Side-chain replacements in a minibinder for a Streptomyces GntR protein

The target is a GntR C-terminal domain-containing protein from Streptomyces.

Target sequence: MDDRHNPTSIALQILLAVEGMAKEWESDGKTDDAAMVREKAPQFAADLSRIIAADPDTALPMLQDHLSSMLANIRSTP

Starting minibinder sequence: SSISPSLRRELEELYEFFRRQAEEQEGEAAESAEFMAEIVERALESGSERRARIAASIARAGYDFVRFLIERRR

This is the structural model for those sequences.
């Protein structure tokens, strides 16, 4: 019922935050930097999902707090 | 545009940690640390407060994640 505790959903939201960073870098003309991030982010997100699923009671609280901070920084006005 | 001194110092400390783990660890911990180190390095090179702030928020999560991986591997 509450999808915010789904390991895949949390990992996907972190991947979206990382993609937001890549878009910022791309808009700044740093295409190689953005490409590096986009190349490596999917494996990073997959590892996150697997680790969260193995020990959600420990991993979810740790990562949820960071997710809020990451999304806030992506959305803030330049 | 320049990066505030406190944010720069934090990113430099995170970079040192991630570089050390990229060299000392294996597998997922090393790969994740290398990725984080690259993100932090490029943010520092940019000289942009906004890029540095965004990178730092991601790197803080990465720091806890890499430590988590190391602790679980023992």

Every structure and outcome here reflects how a predictive model sees the interface, and none is a laboratory measurement.

With the starting design as the baseline, what happens when the binder takes F35L and D64V together? The pair is predicted to be severely damaging. Phe35, on binder helix 2, nestles among the target's Met36, Val37, Lys40, Ala41 and Phe44, while Asp64, on binder helix 3, touches target Met62 and hydrogen bonds to His66. The candidate has no reliable modelled position on the target. Losing the aromatic ring, the hydrogen bond or both could be responsible.

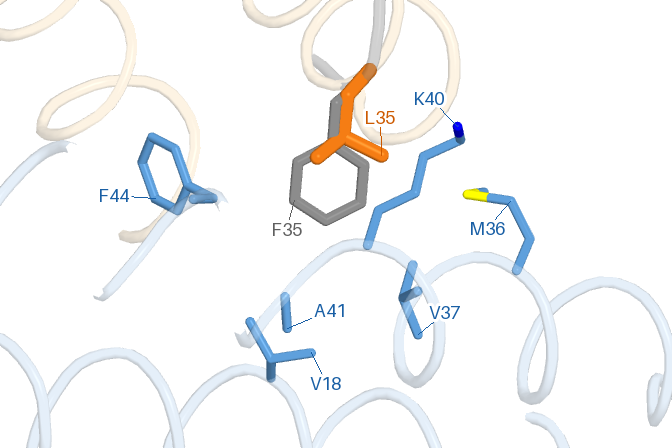
F35L near target Met36, Val37, Lys40 and Phe44, with the old side chain in gray, the new one in orange and target residues in blue. These views use one predicted model apiece and draw its polar contacts as dashes; the discussion ignores those that don't recur across predictions.

How does S57A fare? It is far inferior to the baseline by the score. Ser57, on binder helix 3, rests against target Met70, and alanine removes only its hydroxyl, yet the placement of the whole binder becomes uncertain. That contact alone does not explain so large an effect.

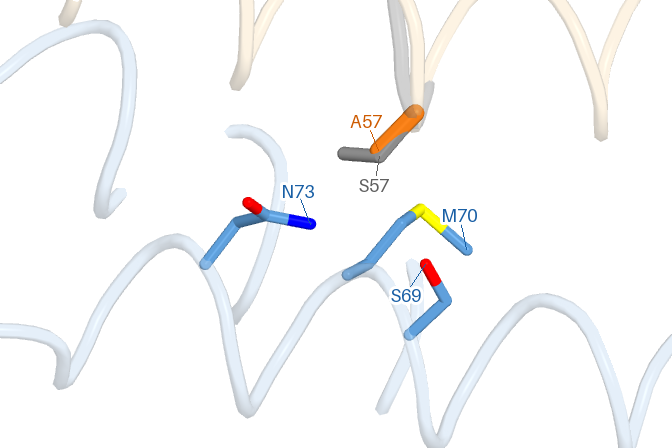
S57A laid onto the baseline's pose, beside target Ser69, Met70 and Asn73.

What about A61G, a turn further along the same helix? This replacement is predicted to be very damaging. The methyl group of binder Ala61 lies against the target's His66 and Met70, and without it no convincing complex emerges. Glycine probably leaves a gap there, and its flexibility may also weaken the helix.

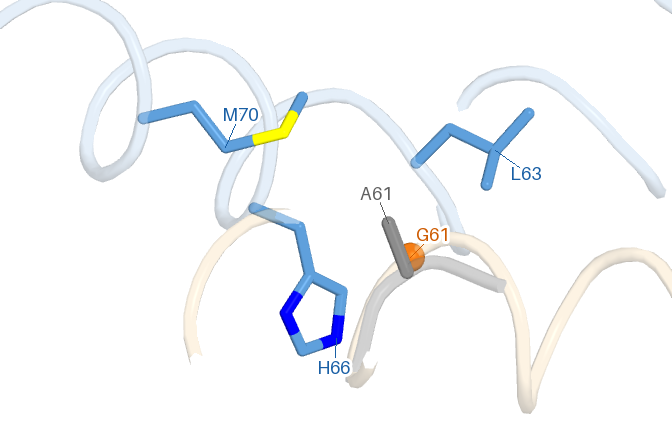
A61G with target Leu63, His66 and Met70.

Does combining S32E with F65I help? No, the candidate is inferior by the score. Ser32, on binder helix 2, touches target Phe44, and Phe65, on binder helix 3, meets the target's Phe44, Leu48 and Ile51. The new contacts cannot be trusted. Glutamate brings a charge to this oily patch and isoleucine offers less surface than a phenyl ring, so either could be at fault.

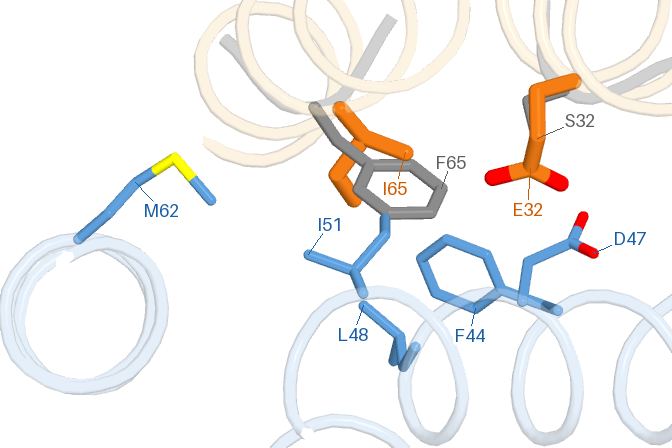
S32E and F65I around target Phe44, Asp47, Leu48 and Ile51.

What does R50Q do? It is predicted to be damaging. Arg50, early in binder helix 3, forms a salt bridge with target Glu24 and leans on target Pro78. Glutamine is still polar but is shorter and uncharged. The candidate's docking is uncertain, though the missing charge pair is a reasonable explanation.

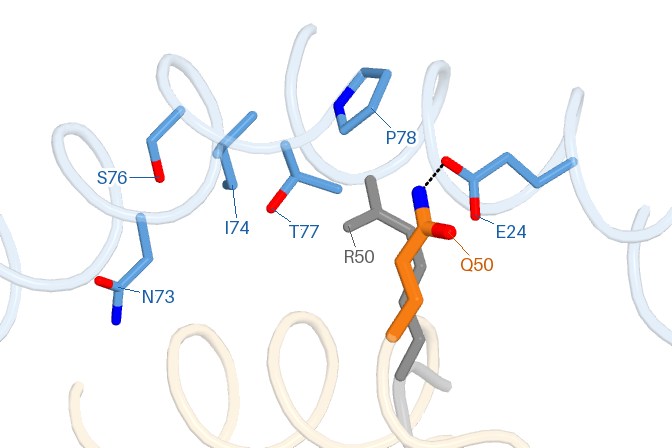
R50Q near target Glu24, Thr77 and Pro78.

How does the binder respond to I39S? By the score, the result is greatly inferior. Ile39, on binder helix 2, presses against target Met21, pairing two nonpolar side chains. With serine, the model finds no dependable arrangement of the two proteins. A small polar residue presumably covers the methionine poorly.

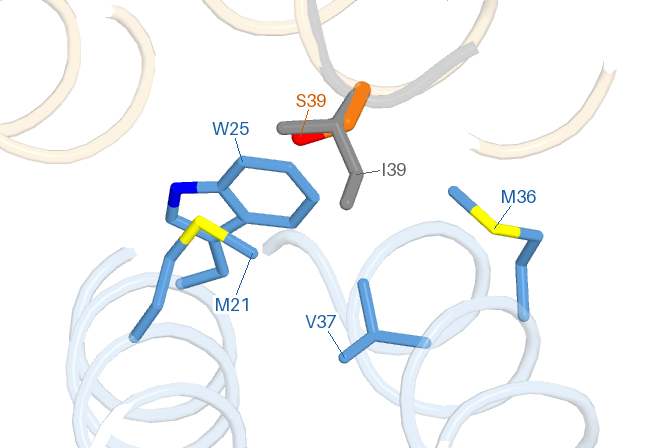
I39S laid onto the baseline's pose, with target Met21, Trp25, Met36 and Val37.

What if the replacement is S57G? It is predicted to be damaging, though less so than S57A. Glycine removes the binder side chain that meets target Met70, and the binding mode is again unclear. Both replacements lack serine's hydroxyl, which suggests that this group matters, although the baseline shows no hydrogen bond from it to the target.

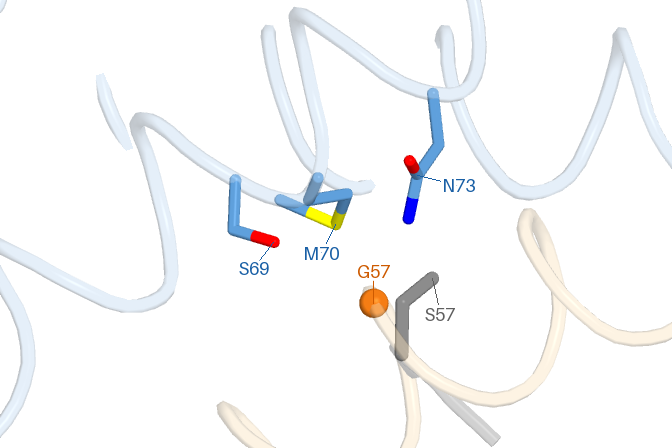
S57G beside target Ser69, Met70 and Asn73.

Is F35W an improvement? No, it is far inferior by the score. Tryptophan keeps binder position 35 aromatic, but its double ring has to occupy the space that phenylalanine fills between target Met36, Val37, Lys40, Ala41 and Phe44. No trustworthy fit results. The site may be closely matched to phenylalanine's shape, which would also agree with the earlier candidate carrying leucine.

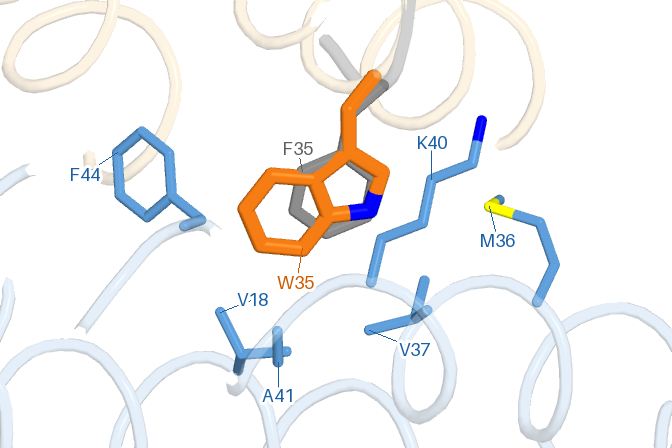
F35W among target Met36, Val37, Lys40, Ala41 and Phe44.

Where does F65L leave the design? This replacement is predicted to be damaging. Leucine preserves the hydrophobic character of binder Phe65, yet the contacts with target Phe44, Leu48 and Ile51 give way to an uncertain pose. Taken with the isoleucine candidate, this suggests that the patch prefers the reach and flat face of an aromatic ring.

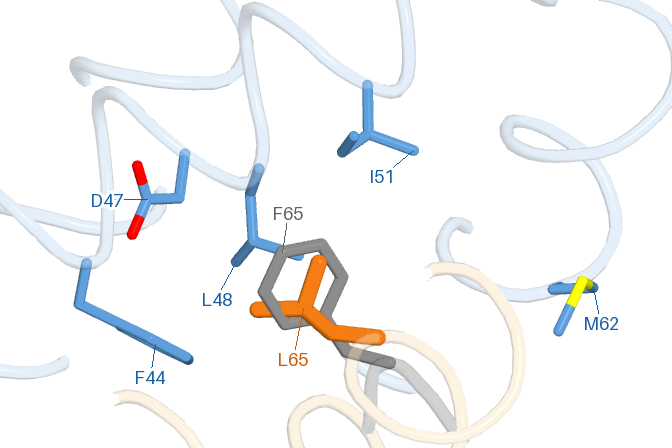
F65L with target Phe44, Leu48 and Ile51.

What comes of I58V? It is predicted to be tolerated, ranking about level with the baseline. Ile58, on binder helix 3, reaches the target's Val18, Met21 and Met70, whereas valine, one carbon smaller, keeps only Met70. A branched nonpolar side chain seems sufficient even with less reach. With no clear gain, the baseline retains isoleucine.

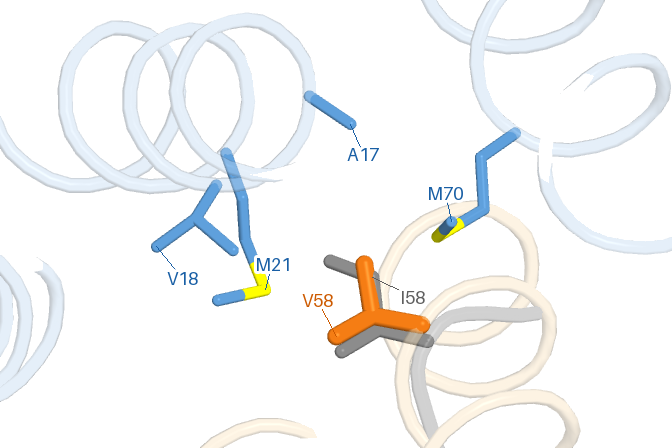
I58V near target Ala17, Val18, Met21 and Met70.

What is the effect of the charge reversal R72E? The candidate is inferior by the score. Arg72, near the end of binder helix 3, only grazes target Asp55, and the glutamate version cannot be placed with confidence. Repulsion between the two acids is one possibility, since charges act at a distance, but so faint a contact is thin evidence.

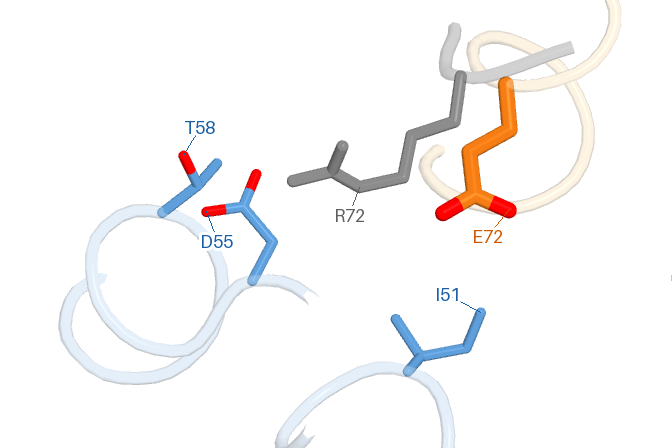
R72E near target Ile51, Asp55 and Thr58.

How do A61E and R72Y work as a pair? Together they are predicted to be highly damaging. Glutamate puts a long, charged side chain where binder Ala61 meets target His66 and Met70, and tyrosine removes the binder's positive charge near target Asp55. Burying an acid could be costly, but with two replacements and no reliable structure, the blame cannot be assigned.

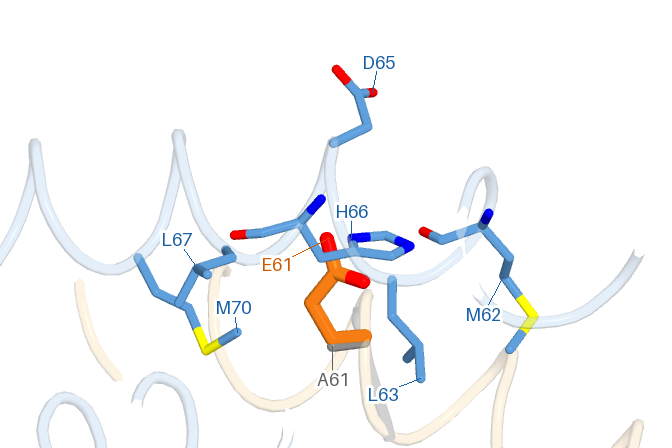
A61E laid onto the baseline's pose, with target His66, Leu67 and Met70.

What about R53Y with I58R? This combination is inferior by the score. On binder helix 3, Arg53 hydrogen bonds to target Asn73, and Ile58 sits against target Val18, Met21 and Met70. Where the new side chains would lie is unresolved. A charged arginine seems a poor match for a nonpolar site that accepts valine, although the tyrosine may contribute too.

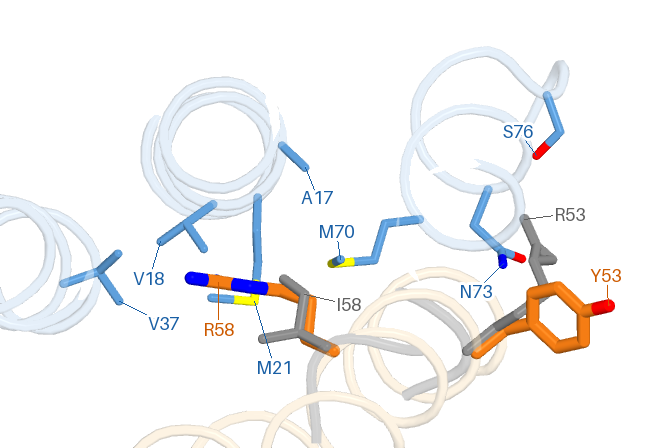
R53Y and I58R laid onto the baseline's pose, with target Val18, Met21, Met70 and Asn73.

What happens with E13A and R51K? The pair is predicted to be advantageous, and both replacements enter the baseline. Arg51, on binder helix 3, touches target Trp25 and Lys30 and forms a salt bridge with Asp33. Lysine keeps the Trp25 contact, meets target Glu24 and pairs with target Asp28 instead. Position 13, on binder helix 1, has no consistent target contact before or after. The relocated salt bridge may explain the gain, but alanine could also help by stabilizing its helix, and neither replacement is tested alone.

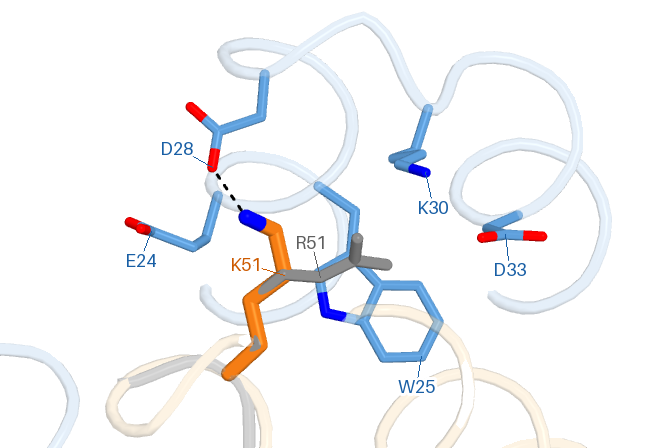
R51K with target Glu24, Trp25, Asp28, Lys30 and Asp33.

How does S32Q compare with this new baseline? It is far inferior by the score. Binder Ser32 lies against target Phe44, and with glutamine the model no longer settles on a credible complex. Glutamine is neutral, so crowding is a plausible cause, and one that could also apply to the similarly sized glutamate tried here earlier.

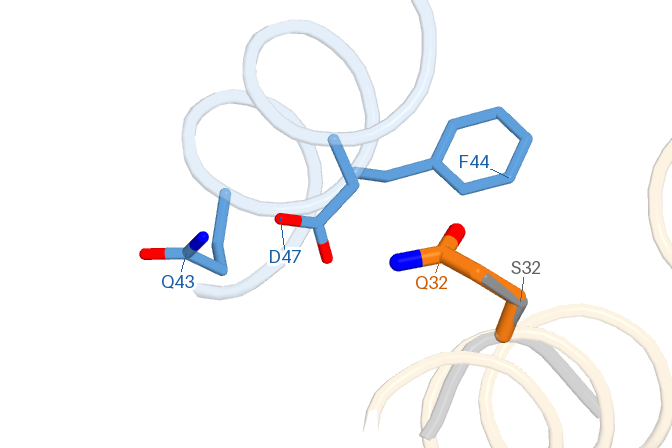
S32Q laid onto the baseline's pose, beside target Gln43, Phe44 and Asp47.

What does S57A do when joined by G62L? The combination is predicted to be strongly damaging. Binder Ser57 again loses its hydroxyl beside target Met70, while leucine adds bulk at a position on binder helix 3 that has no regular contact with the target. The resulting geometry is too uncertain to read. S57A alone is already very damaging in the starting design, so this says little about G62L except that it offers no rescue.

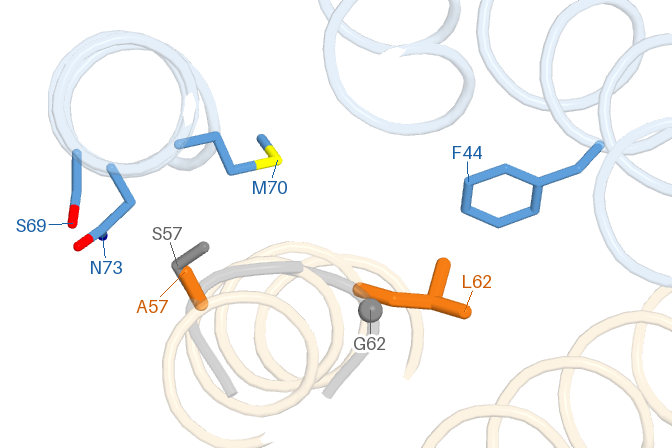
S57A and G62L laid onto the baseline's pose, with target Phe44, Ser69, Met70 and Asn73.

How does A61V fare? It is far superior by the score and becomes the baseline. Valine keeps binder Ala61's contacts with target His66 and Met70 and also reaches Leu67. Nearby, binder Ile58 gains a contact with target Ala17, binder Arg60 with target His66, and binder Asp64 with target Leu63. Binder Glu28 no longer holds its charge so close to target Asp47, while binder Arg53 loses its hydrogen bond and packing with target Asn73. Valine probably fills a nonpolar hollow that alanine only partly occupies, a reading that also fits the poor results with glycine and with the glutamate-containing pair.

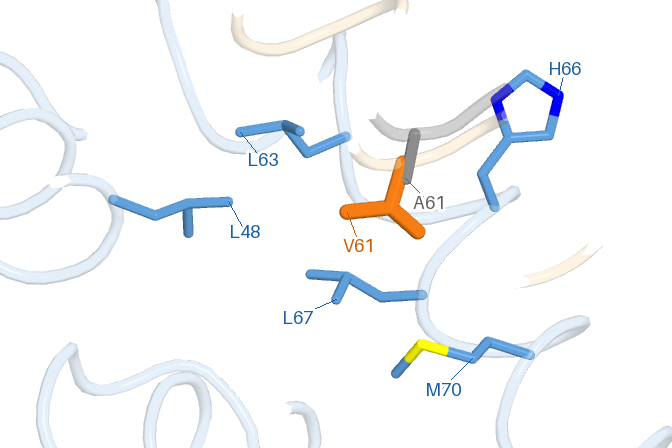
A61V among target Leu48, Leu63, His66, Leu67 and Met70.

The best design overall carries E13A, R51K and A61V. It is far superior to the starting design by the score, and its interface is predicted with confidence.

Final sequence: SSISPSLRRELEALYEFFRRQAEEQEGEAAESAEFMAEIVERALESGSERKARIAASIARVGYDFVRFLIERRR

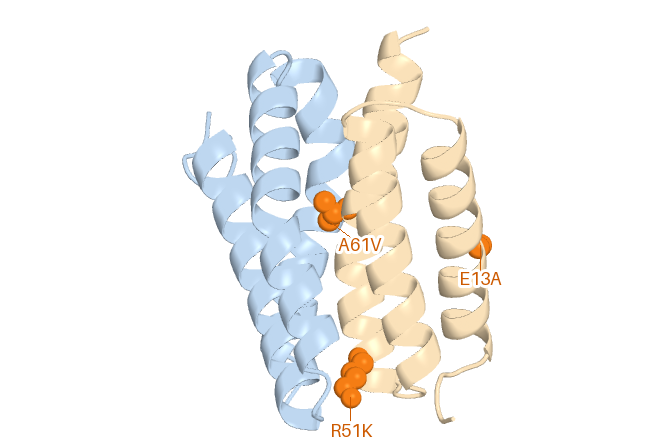
The whole final complex, with the target in pale blue, the binder in pale orange and the side chains changed by E13A, R51K and A61V as orange spheres.

For this target, the predictions favor a closely fitted nonpolar face built from binder helices 2 and 3. The binder's Phe35 fills the site running from target Met36 to Phe44, and its Phe65 covers target Phe44, Leu48 and Ile51. Branched hydrophobic residues suit binder positions 39, 58 and 61, which between them meet target Met21, Leu67 and Met70. Valine at 61 brings the largest predicted gain, and either isoleucine or valine serves at 58. The binder's Ile54, Phe68 and Leu69 extend this face, though no candidate tests them.

Around that core, the predictions favor serine at binder positions 32 and 57, along with complementary charges. The binder's Arg42, Arg50 and Lys51 pair with target Asp33, Glu24 and Asp28, and its Glu28 and Glu38 pair with target Arg50 and Lys40. On the binder, the predictions argue against swapping Phe35 for tryptophan or Phe65 for leucine, lengthening Ser32, removing the hydroxyl of Ser57, putting serine at 39 or glycine at 61, neutralizing Arg50, and reversing the charge of Arg72.